Engineer: The target is the acid stress protein IbaG from Buchnera aphidicola, possibly just one domain of it.
Target sequence, numbered from its first residue: MQLDKIQNTIKNQLNLKKVLISNHNNHFLITAIGNSFIGMNSLKRQKSIYKILMPYFLTKEIHAVQIQAYTVSEWDQKKFNEK
Starting nanobody, numbered straight along the chain rather than by an antibody scheme: DVQLVESGGGSVQAGGSLRLSCAASGKKIINPLFGWFRQAPGKEREGVAAGISFFEVYYYADSVKGRFTVSLDNAENTVYLQMNSLKPEDTALYYCAAEDGPALSPGKQEATLYWGQGTQVTVSS

Computed backbone of the complex, before any changes:
């Protein structure tokens, strides 16, 4: 699986500022940041990303996937709350 | 731990229908990422359908699109695969798989991938 390609696909299709995918022991964490999420609850945000990912699940065995989707302001607040 | 148990396989003539079930037992899985896979003799295992019930997102392989439908009964913790207009090339051992982890169940520390043992589907011409 080419993670950079998947990152760019999500970023471009959803018009996001930044998408980072990390993989640790076939457990993927997807961090997606962009103001296209304004007005969307967490469910809608995750649904939009999963729609893009579904074909990749069928071509491979199901893997652990975690999605964290933020607006830019939400991301800035999260970084402020962490050390 | 969780065990996935498939049922509903069997023999049917071409054009027929079968409904497969995948019941989770032992521990309730809330909002899993699930999939149906199949493996015919001498071939590689292939994905048939996948879904995330909580988000109502479903996706199907082109070879089964329009003929197979996935549904979920949350109360019974069971996923179904309705297979219509069956063809001999659908003959295979069908597996369900489910993943439960922090992506879909906040608060879990690790993801767990569960596989069933499979149920045989045989479609005669």
């Amino acid at each position: 699986m080419q993670l950079d390609k998947i990152q760019n696909t999500i970023k471009n299709q959803l018009n996001l500022k930044k998408v980072l995918i990390s993989n640790h022991n076939n457990h993927f964490l997807i961090t997606a940041i962009g103001n296209s999420f304004i007005g969307m609850n967490s469910l809608k945000r995750q649904k939009s990303i999963y729609k893009i990912l579904m074909p990749y699940f069928l071509t491979k065995e199901i893997h652990a996937v975690q999605i964290q989707a933020y607006t830019v302001s939400e991301w800035d607040q999260k970084k402020f709350n962490e050390k | 731990d969780v065990q996935l148990v498939e049922s509903g396989g069997g023999s049917v003539q071409a054009g027929g229908s079968l409904r497969l079930s995948c019941a989770a037992s032992g521990k309730k899985i809330i909002n899993p990422l699930f999939g149906w896979f199949r493996q015919a003799p001498g071939k590689e295992r292939e994905g048939v359908a996948a879904g995330i019930s909580f988000f109502e997102v479903y996706y199907y392989a082109d070879s089964v699109k329009g003929r197979f439908t996935v549904s979920l009964d949350n109360a019974e913790n069971t996923v179904y695969l309705q297979m219509n207009s069956l063809k001999p090339e659908d003959t295979a051992l069908y597996y369900c798989a489910a993943e439960d982890g922090p992506a879909l169940s906040p608060g879990k520390q690790e993801a767990t991938l569960y596989w069933g043992q499979g149920t045989q589907v045989t479609v005669s011409s």
Nothing here has been tested at the bench; the structures and the effects on binding are all computed by models.

Engineer: What verdict would you give the double mutant Gly51Pro plus Ala97Asp for binding the target?

Analyst: Unfavourable; predicted binding goes down by a large margin. Gly51, in CDR2, only grazes the target's Met54, and Ala97, in CDR3, has no lasting contact with the target. The model finds no dependable placement for the mutant, so its new contacts can't be read. Perhaps the added bulk at 51 or the new charge at 97 is poorly tolerated, but the pair doesn't show which matters. The starting design stays the template.

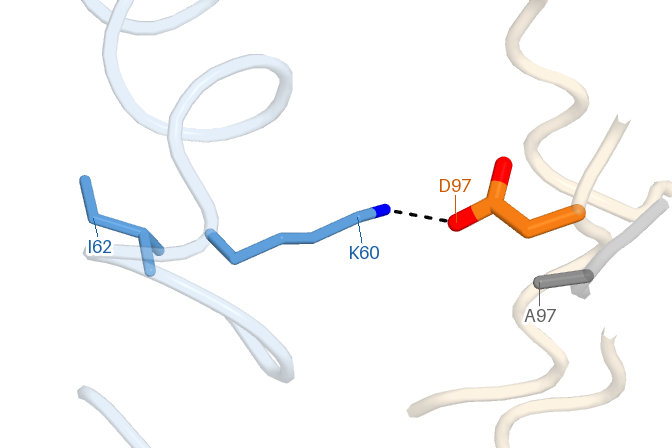
Close-up of Ala97Asp near target residues Lys60 and Ile62, with the old side chain in gray, the new one in orange and the target's residues in blue. The close-ups each come from a single predicted structure, whose polar contacts are dashed; the discussion ignores those that don't recur across predictions.

Engineer: What consequence do Gly51Leu and Phe55Gln together have for the binding of the nanobody to the target?

Analyst: Binding becomes much weaker, according to the prediction. Both residues are in CDR2. Phe55 does far more than Gly51 in the template: its ring lies against the target's Leu43, Gln46, Lys47 and Tyr50, and its backbone hydrogen-bonds to Lys47. The mutant has no reliable modelled position. Swapping an aromatic ring for a polar side chain probably costs nonpolar contact, though Leu51 may share the blame. The template is unchanged.

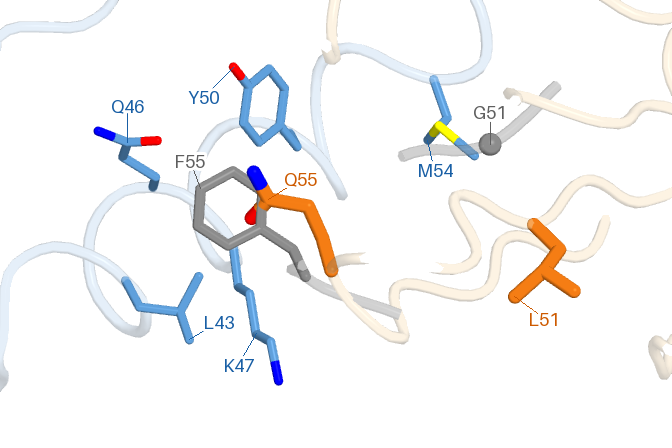
Close-up of Phe55Gln and Gly51Leu with target residues Leu43, Gln46, Lys47, Tyr50 and Met54.

Engineer: Hey, Val57Leu: good idea or bad idea for binding?

Analyst: Good idea; predicted affinity rises clearly. Val57, in CDR2, sits against the target's Lys47, Lys51 and Met54. Leu57 keeps all three and adds Tyr50, and the binder's Pro102 also comes to rest on Tyr50. The likely reason is size: leucine is a little larger than valine and just as nonpolar, so it can cover more of this helical surface. Val57Leu is carried forward into the template.

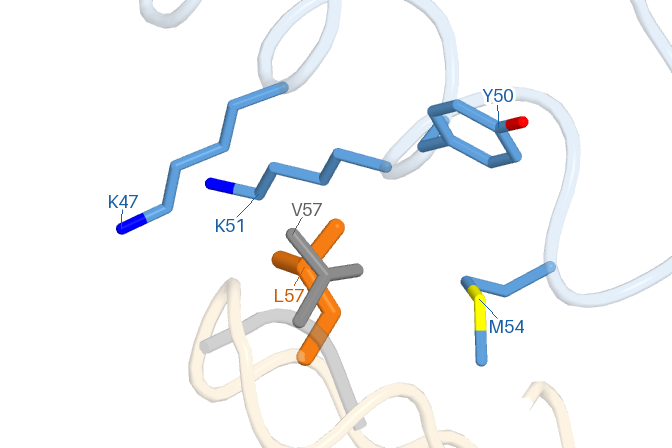
Close-up of Val57Leu with target residues Lys47, Tyr50, Lys51 and Met54.

Engineer: With Leu57 in place, what verdict would you give Gln109Pro?

Analyst: Neutral; predicted binding is about flat. Gln109, in CDR3, makes only a marginal contact with the target's His27, and Pro109 makes no steady one. With so little contact to lose, a small effect seems reasonable. The mutation is not carried forward, so the template keeps Gln109.

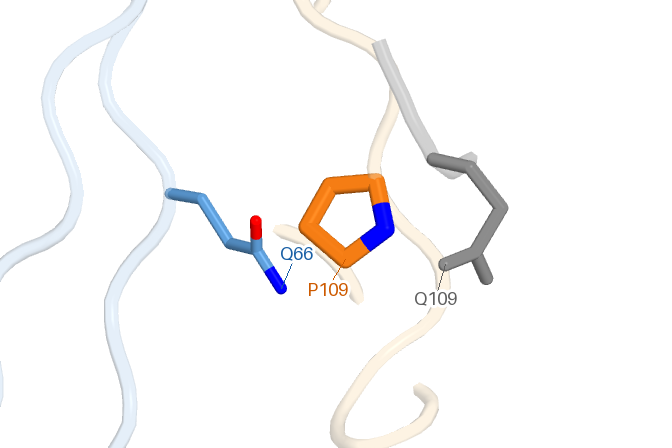
Close-up of Gln109Pro with target residue Gln66, the old binder laid onto the new pose.

Engineer: What consequence does Phe55Lys have for binding?

Analyst: Binding becomes much weaker in the prediction. In the current template, Phe55 covers the target's Gln46, Lys47 and Tyr50, and its backbone still hydrogen-bonds to Lys47. With Lys55 the model no longer settles on a placement. This mutation is tested alone, so the loss belongs to position 55. Lysine replaces a nonpolar ring with a positive charge, close to a target lysine that is also positive, and repulsion is a plausible cause. The template stays as it is.

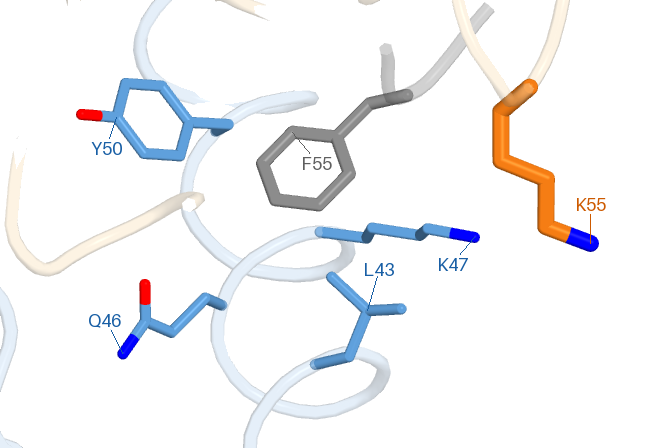
Close-up of Phe55Lys with target residues Leu43, Gln46, Lys47 and Tyr50.

Engineer: Hey, Leu57Thr with Tyr58Glu: good idea or bad idea for binding?

Analyst: Bad idea; binding is predicted to drop sharply. Leu57 rests on the target's Lys47, Tyr50, Lys51 and Met54, while its CDR2 neighbour Tyr58 has only a slight contact with Met54. No trustworthy pose emerges for the mutant. Thr57 is smaller and more polar than leucine, which may weaken the nonpolar contact, but Glu58 changes at the same time and the two effects can't be separated. Neither mutation enters the template.

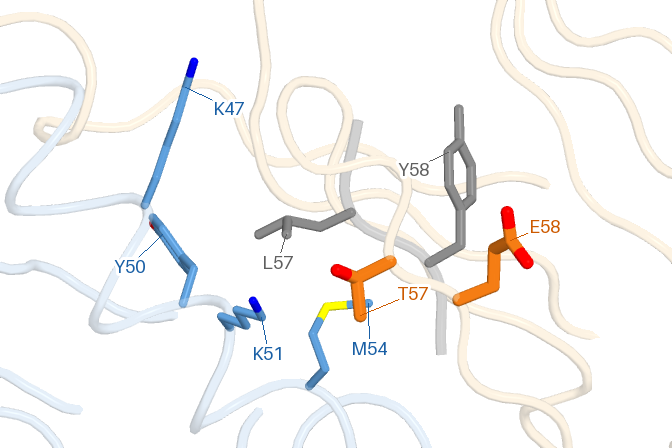
Close-up of Leu57Thr and Tyr58Glu with target residues Lys47, Tyr50, Lys51 and Met54.

Engineer: What verdict would you give Leu57Phe, which stays nonpolar but is larger?

Analyst: Unfavourable; predicted binding goes down by a wide margin. Phe57 still meets the target's Lys51 and Met54, but the contacts Leu57 makes with Lys47 and Tyr50 are gone. Since phenylalanine is also nonpolar, greasiness alone isn't enough here; the bulkier aromatic ring probably suits this spot less well than leucine. Leu57 remains in the template.

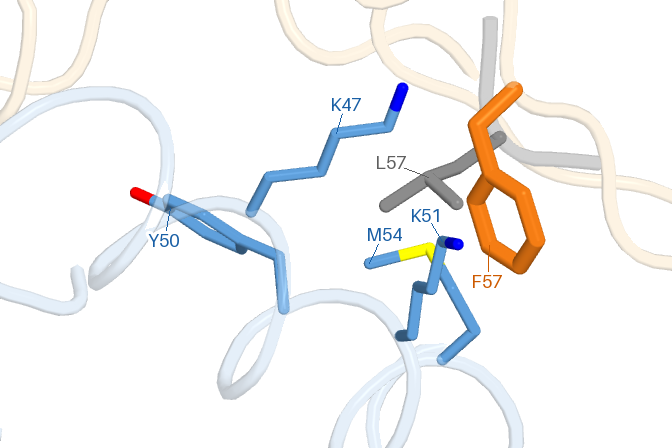
Close-up of Leu57Phe with target residues Lys47, Tyr50, Lys51 and Met54.

Engineer: What consequence does combining Ile52Leu with Pro102Thr have for binding?

Analyst: Almost none; binding is predicted to be about unchanged. Ile52, in CDR2, touches the target's Tyr50 and Met54, and Leu52 keeps only Tyr50. Pro102, in CDR3, also lies on Tyr50, where Thr102 has a much fainter contact. Ile52Leu at least preserves nonpolar character at similar size, which may help limit the damage. The contacts alone would suggest a small loss, and they don't explain why none appears. The template is kept.

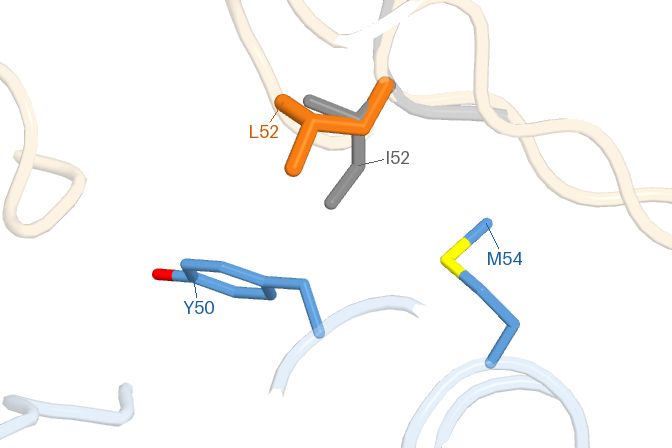
Close-up of Ile52Leu with target residues Tyr50 and Met54.

Engineer: Hey, Glu99Asn: good idea or bad idea for binding?

Analyst: Bad idea; predicted binding drops, though not as drastically as with the changes at 55. The side chain of Glu99, in CDR3, hydrogen-bonds to the backbone of the target's Ala64. Asn99 bonds to the backbone of His63 instead. Elsewhere, the binder's Ala50 gains Phe57 and Ala103 gains Tyr50, while Pro102 loses Tyr50. Asparagine is shorter and uncharged, so the replacement bond may be a poorer one. Glu99 stays in the template.

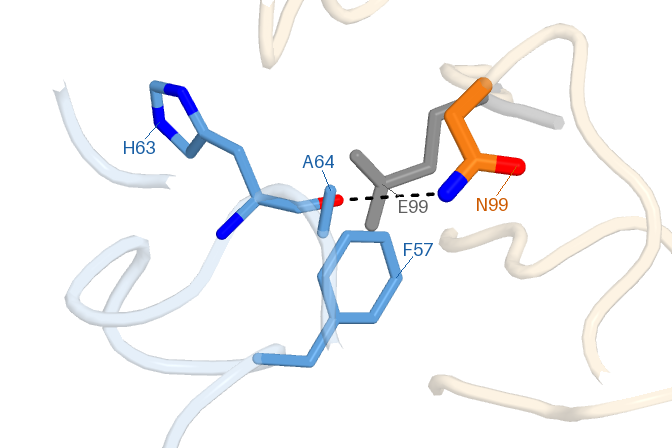
Close-up of Glu99Asn with target residues Phe57, His63 and Ala64.

Engineer: What verdict would you give Phe55His, which at least keeps a ring?

Analyst: Unfavourable; binding goes down heavily in the prediction. Much of the contact survives: His55 still meets the target's Lys47 and Tyr50, gains Leu43, loses Gln46 and keeps the backbone hydrogen bond to Lys47. The contact list therefore doesn't account for so large a fall. Histidine's ring is smaller and more polar than phenylalanine's, which may make the same contacts worth less. The template retains Phe55.

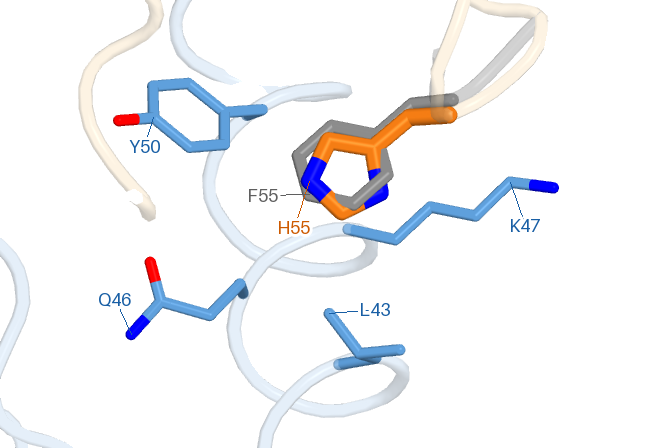
Close-up of Phe55His with target residues Leu43, Gln46, Lys47 and Tyr50.

Engineer: What consequence do Gly101Ile and Gln109Pro, made together, have for binding?

Analyst: Binding becomes clearly stronger, as modelled. Gly101, in CDR3, has no steady target contact, but Ile101 rests on the target's Tyr50. Pro109 still has none. Around them, the binder's Phe37 reaches Leu58, Ala103 reaches Gln46 and Glu110 reaches His27, while Pro102 leaves Tyr50. Gln109Pro alone was about neutral in this same template, so Ile101's added nonpolar surface is the likelier source of the gain. Gly101Ile was not tried alone, however, so the pair may matter. Both mutations join Leu57 in the template.

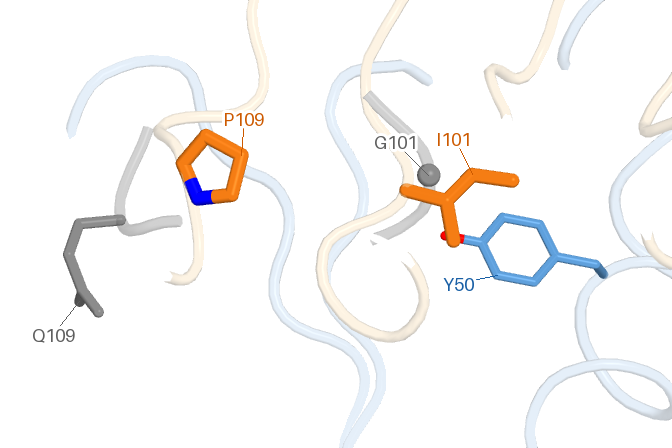
Close-up of Gln109Pro and Gly101Ile with target residue Tyr50, the old binder laid onto the new pose.

Engineer: Hey, Phe54Leu in this updated template: good idea or bad idea for binding?

Analyst: Bad idea; binding is predicted to drop, by a moderate amount. Phe54, in CDR2, lies against the target's Leu43. Leu54 makes no steady contact, and the binder's Glu110 also loses His27. Leucine is nonpolar too, but it is smaller and has no aromatic ring, so it may simply offer too little surface here. Phe54 is kept.

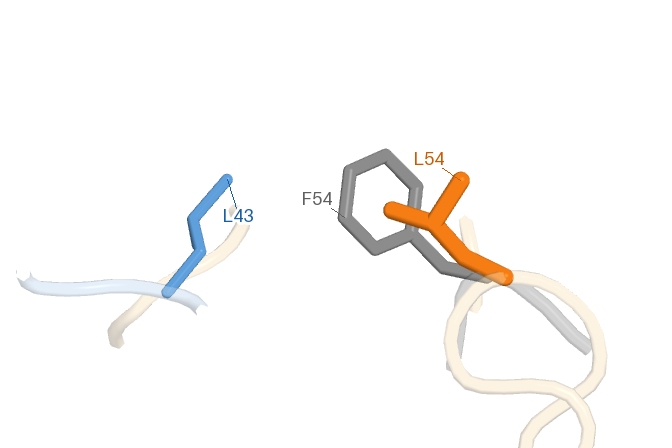
Close-up of Phe54Leu with target residue Leu43.

Engineer: What verdict would you give Gly51Tyr?

Analyst: Unfavourable; predicted binding goes down, again moderately. Tyr51 has no more than the same light brush with the target's Met54 that Gly51 has. Pro102 of the binder gains Ala64, but Glu110 loses His27, and so does the backbone hydrogen bond from Ala111. The large side chain brings no real contact of its own, and its bulk may disturb the fit elsewhere. Gly51 stays in the template.

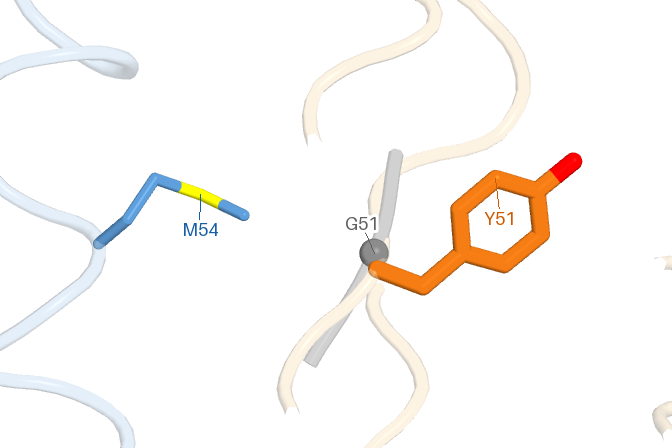
Close-up of Gly51Tyr with target residue Met54.

Engineer: What consequence does Leu57Arg have for binding?

Analyst: Binding becomes far weaker in the prediction. Leu57 covers the target's Lys47, Tyr50, Lys51 and Met54, and with Arg57 the model can't place the binder dependably. Arginine brings a positive charge to a site flanked by two target lysines, so repulsion is a reasonable inference. The template still carries Leu57.

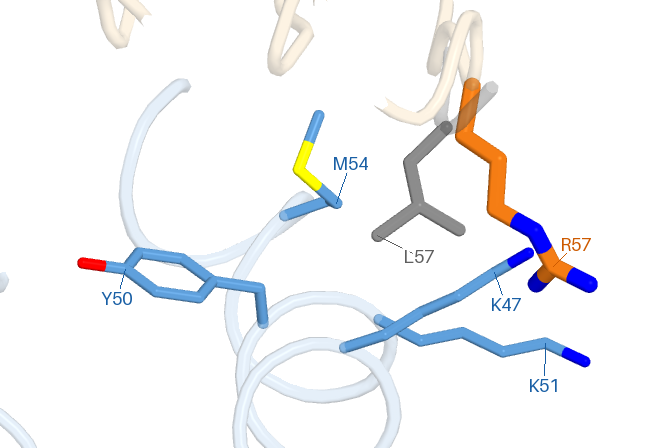
Close-up of Leu57Arg with target residues Lys47, Tyr50, Lys51 and Met54, the variant laid onto the earlier design's pose.

Engineer: Hey, Leu33Tyr plus Tyr58Phe: good idea or bad idea for binding?

Analyst: Bad idea; predicted binding drops steeply. Locally it looks appealing: Tyr33, in CDR1, stays on the target's Phe57 as Leu33 does, and its side chain adds a hydrogen bond to that residue's backbone. Phe58 loses Tyr58's faint contact with Met54. The larger losses are elsewhere: Phe37 leaves Leu58, Glu99 loses its hydrogen bond to Ala64, and Ile101 leaves Tyr50. Tyr33's extra size may shift the binder, but the pair doesn't isolate it. The template is unchanged.

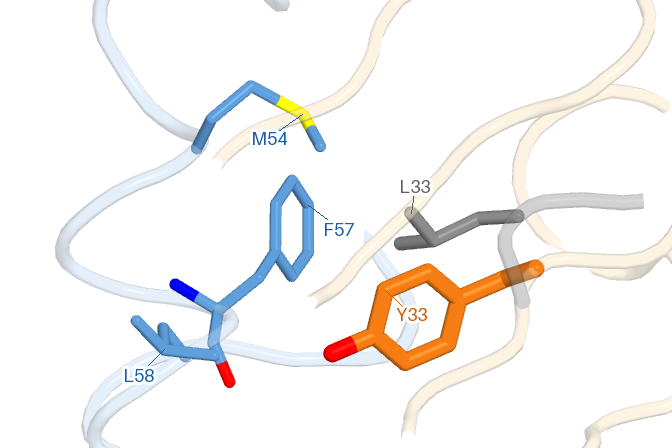
Close-up of Leu33Tyr with target residues Met54, Phe57 and Leu58.

Engineer: What verdict would you give Ala50Gln with Tyr59Arg?

Analyst: Unfavourable; binding goes down severely, by the model's estimate. Both positions are in CDR2. Ala50 sits on the target's Leu58, and Tyr59 spans Met54, Pro55 and Leu58. The mutant has no settled pose. This part of the target is largely nonpolar, so a polar glutamine and a charged arginine are probably poor matches, though their shares of the loss are unknown. Both original residues stay.

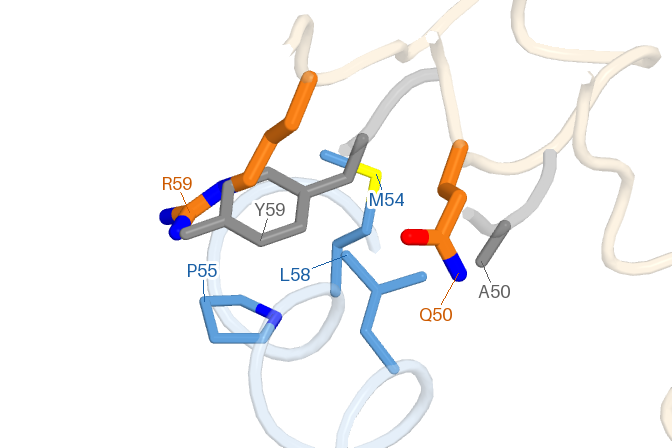
Close-up of Tyr59Arg and Ala50Gln with target residues Met54, Pro55 and Leu58.

Engineer: What consequence do Leu57Ser and Glu99Tyr have together?

Analyst: Binding becomes much weaker, again as a prediction. The template has Leu57 on Lys47, Tyr50, Lys51 and Met54, and Glu99 hydrogen-bonded to the backbone of Ala64. The model gives no firm placement once both change. Serine is small and polar, and tyrosine lacks glutamate's charge, so either swap could hurt; this mutant can't divide the loss between them. The template stands.

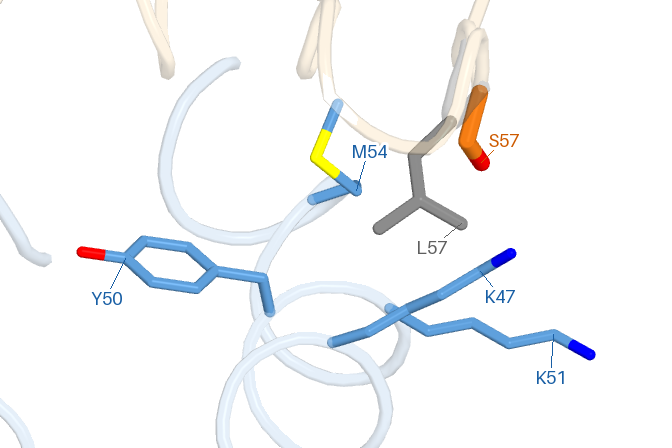
Close-up of Leu57Ser with target residues Lys47, Tyr50, Lys51 and Met54, the variant laid onto the earlier design's pose.

Engineer: Which design is the best overall, then?

Analyst: The one carrying Val57Leu, Gly101Ile and Gln109Pro. It is predicted to bind far better than the starting nanobody, and its modelled interface is a confident one.
Best design: DVQLVESGGGSVQAGGSLRLSCAASGKKIINPLFGWFRQAPGKEREGVAAGISFFELYYYADSVKGRFTVSLDNAENTVYLQMNSLKPEDTALYYCAAEDIPALSPGKPEATLYWGQGTQVTVSS

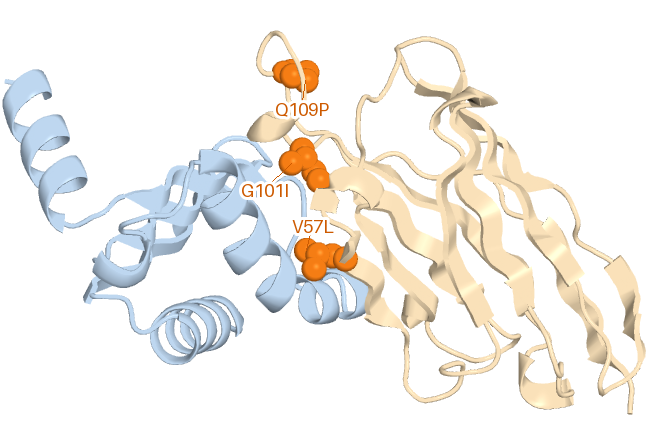
The whole final complex, with the target in pale blue, the binder in pale orange and the side chains that differ from the start as orange spheres.

Engineer: What does this target want from a binder?

Analyst: The predictions favor a nonpolar CDR2 surface laid against the target's helical residues, from Leu43 to Leu58. Position 57 is best as leucine: valine is weaker, and phenylalanine and arginine are much worse. Threonine and serine also fail, though only alongside other changes. Position 55 calls for phenylalanine; histidine and lysine each fail alone, and glutamine fails in a pair. Position 54 also favors phenylalanine over leucine.

Beside these, Ala50 and Tyr59 cover the Leu58 end, and Leu33 covers Phe57. Keeping them is the safer choice, but they were changed only in pairs, so their individual importance is uncertain. Gly51 is best left small: tyrosine hurts alone, and proline and leucine appear only in failed pairs.

In CDR3, the predictions favor glutamate at 99, whose side chain bonds to the backbone of Ala64, and a nonpolar isoleucine at 101 to meet Tyr50, with the caveat that it arrived with Pro109. Position 109 itself seems tolerant, and so does the Ile52Leu and Pro102Thr pair.

What to avoid is positive charge at 55 or 57, near the target's Lys47 and Lys51, polar replacements at the centre of CDR2, and the assumption that a bigger side chain or an extra hydrogen bond must help.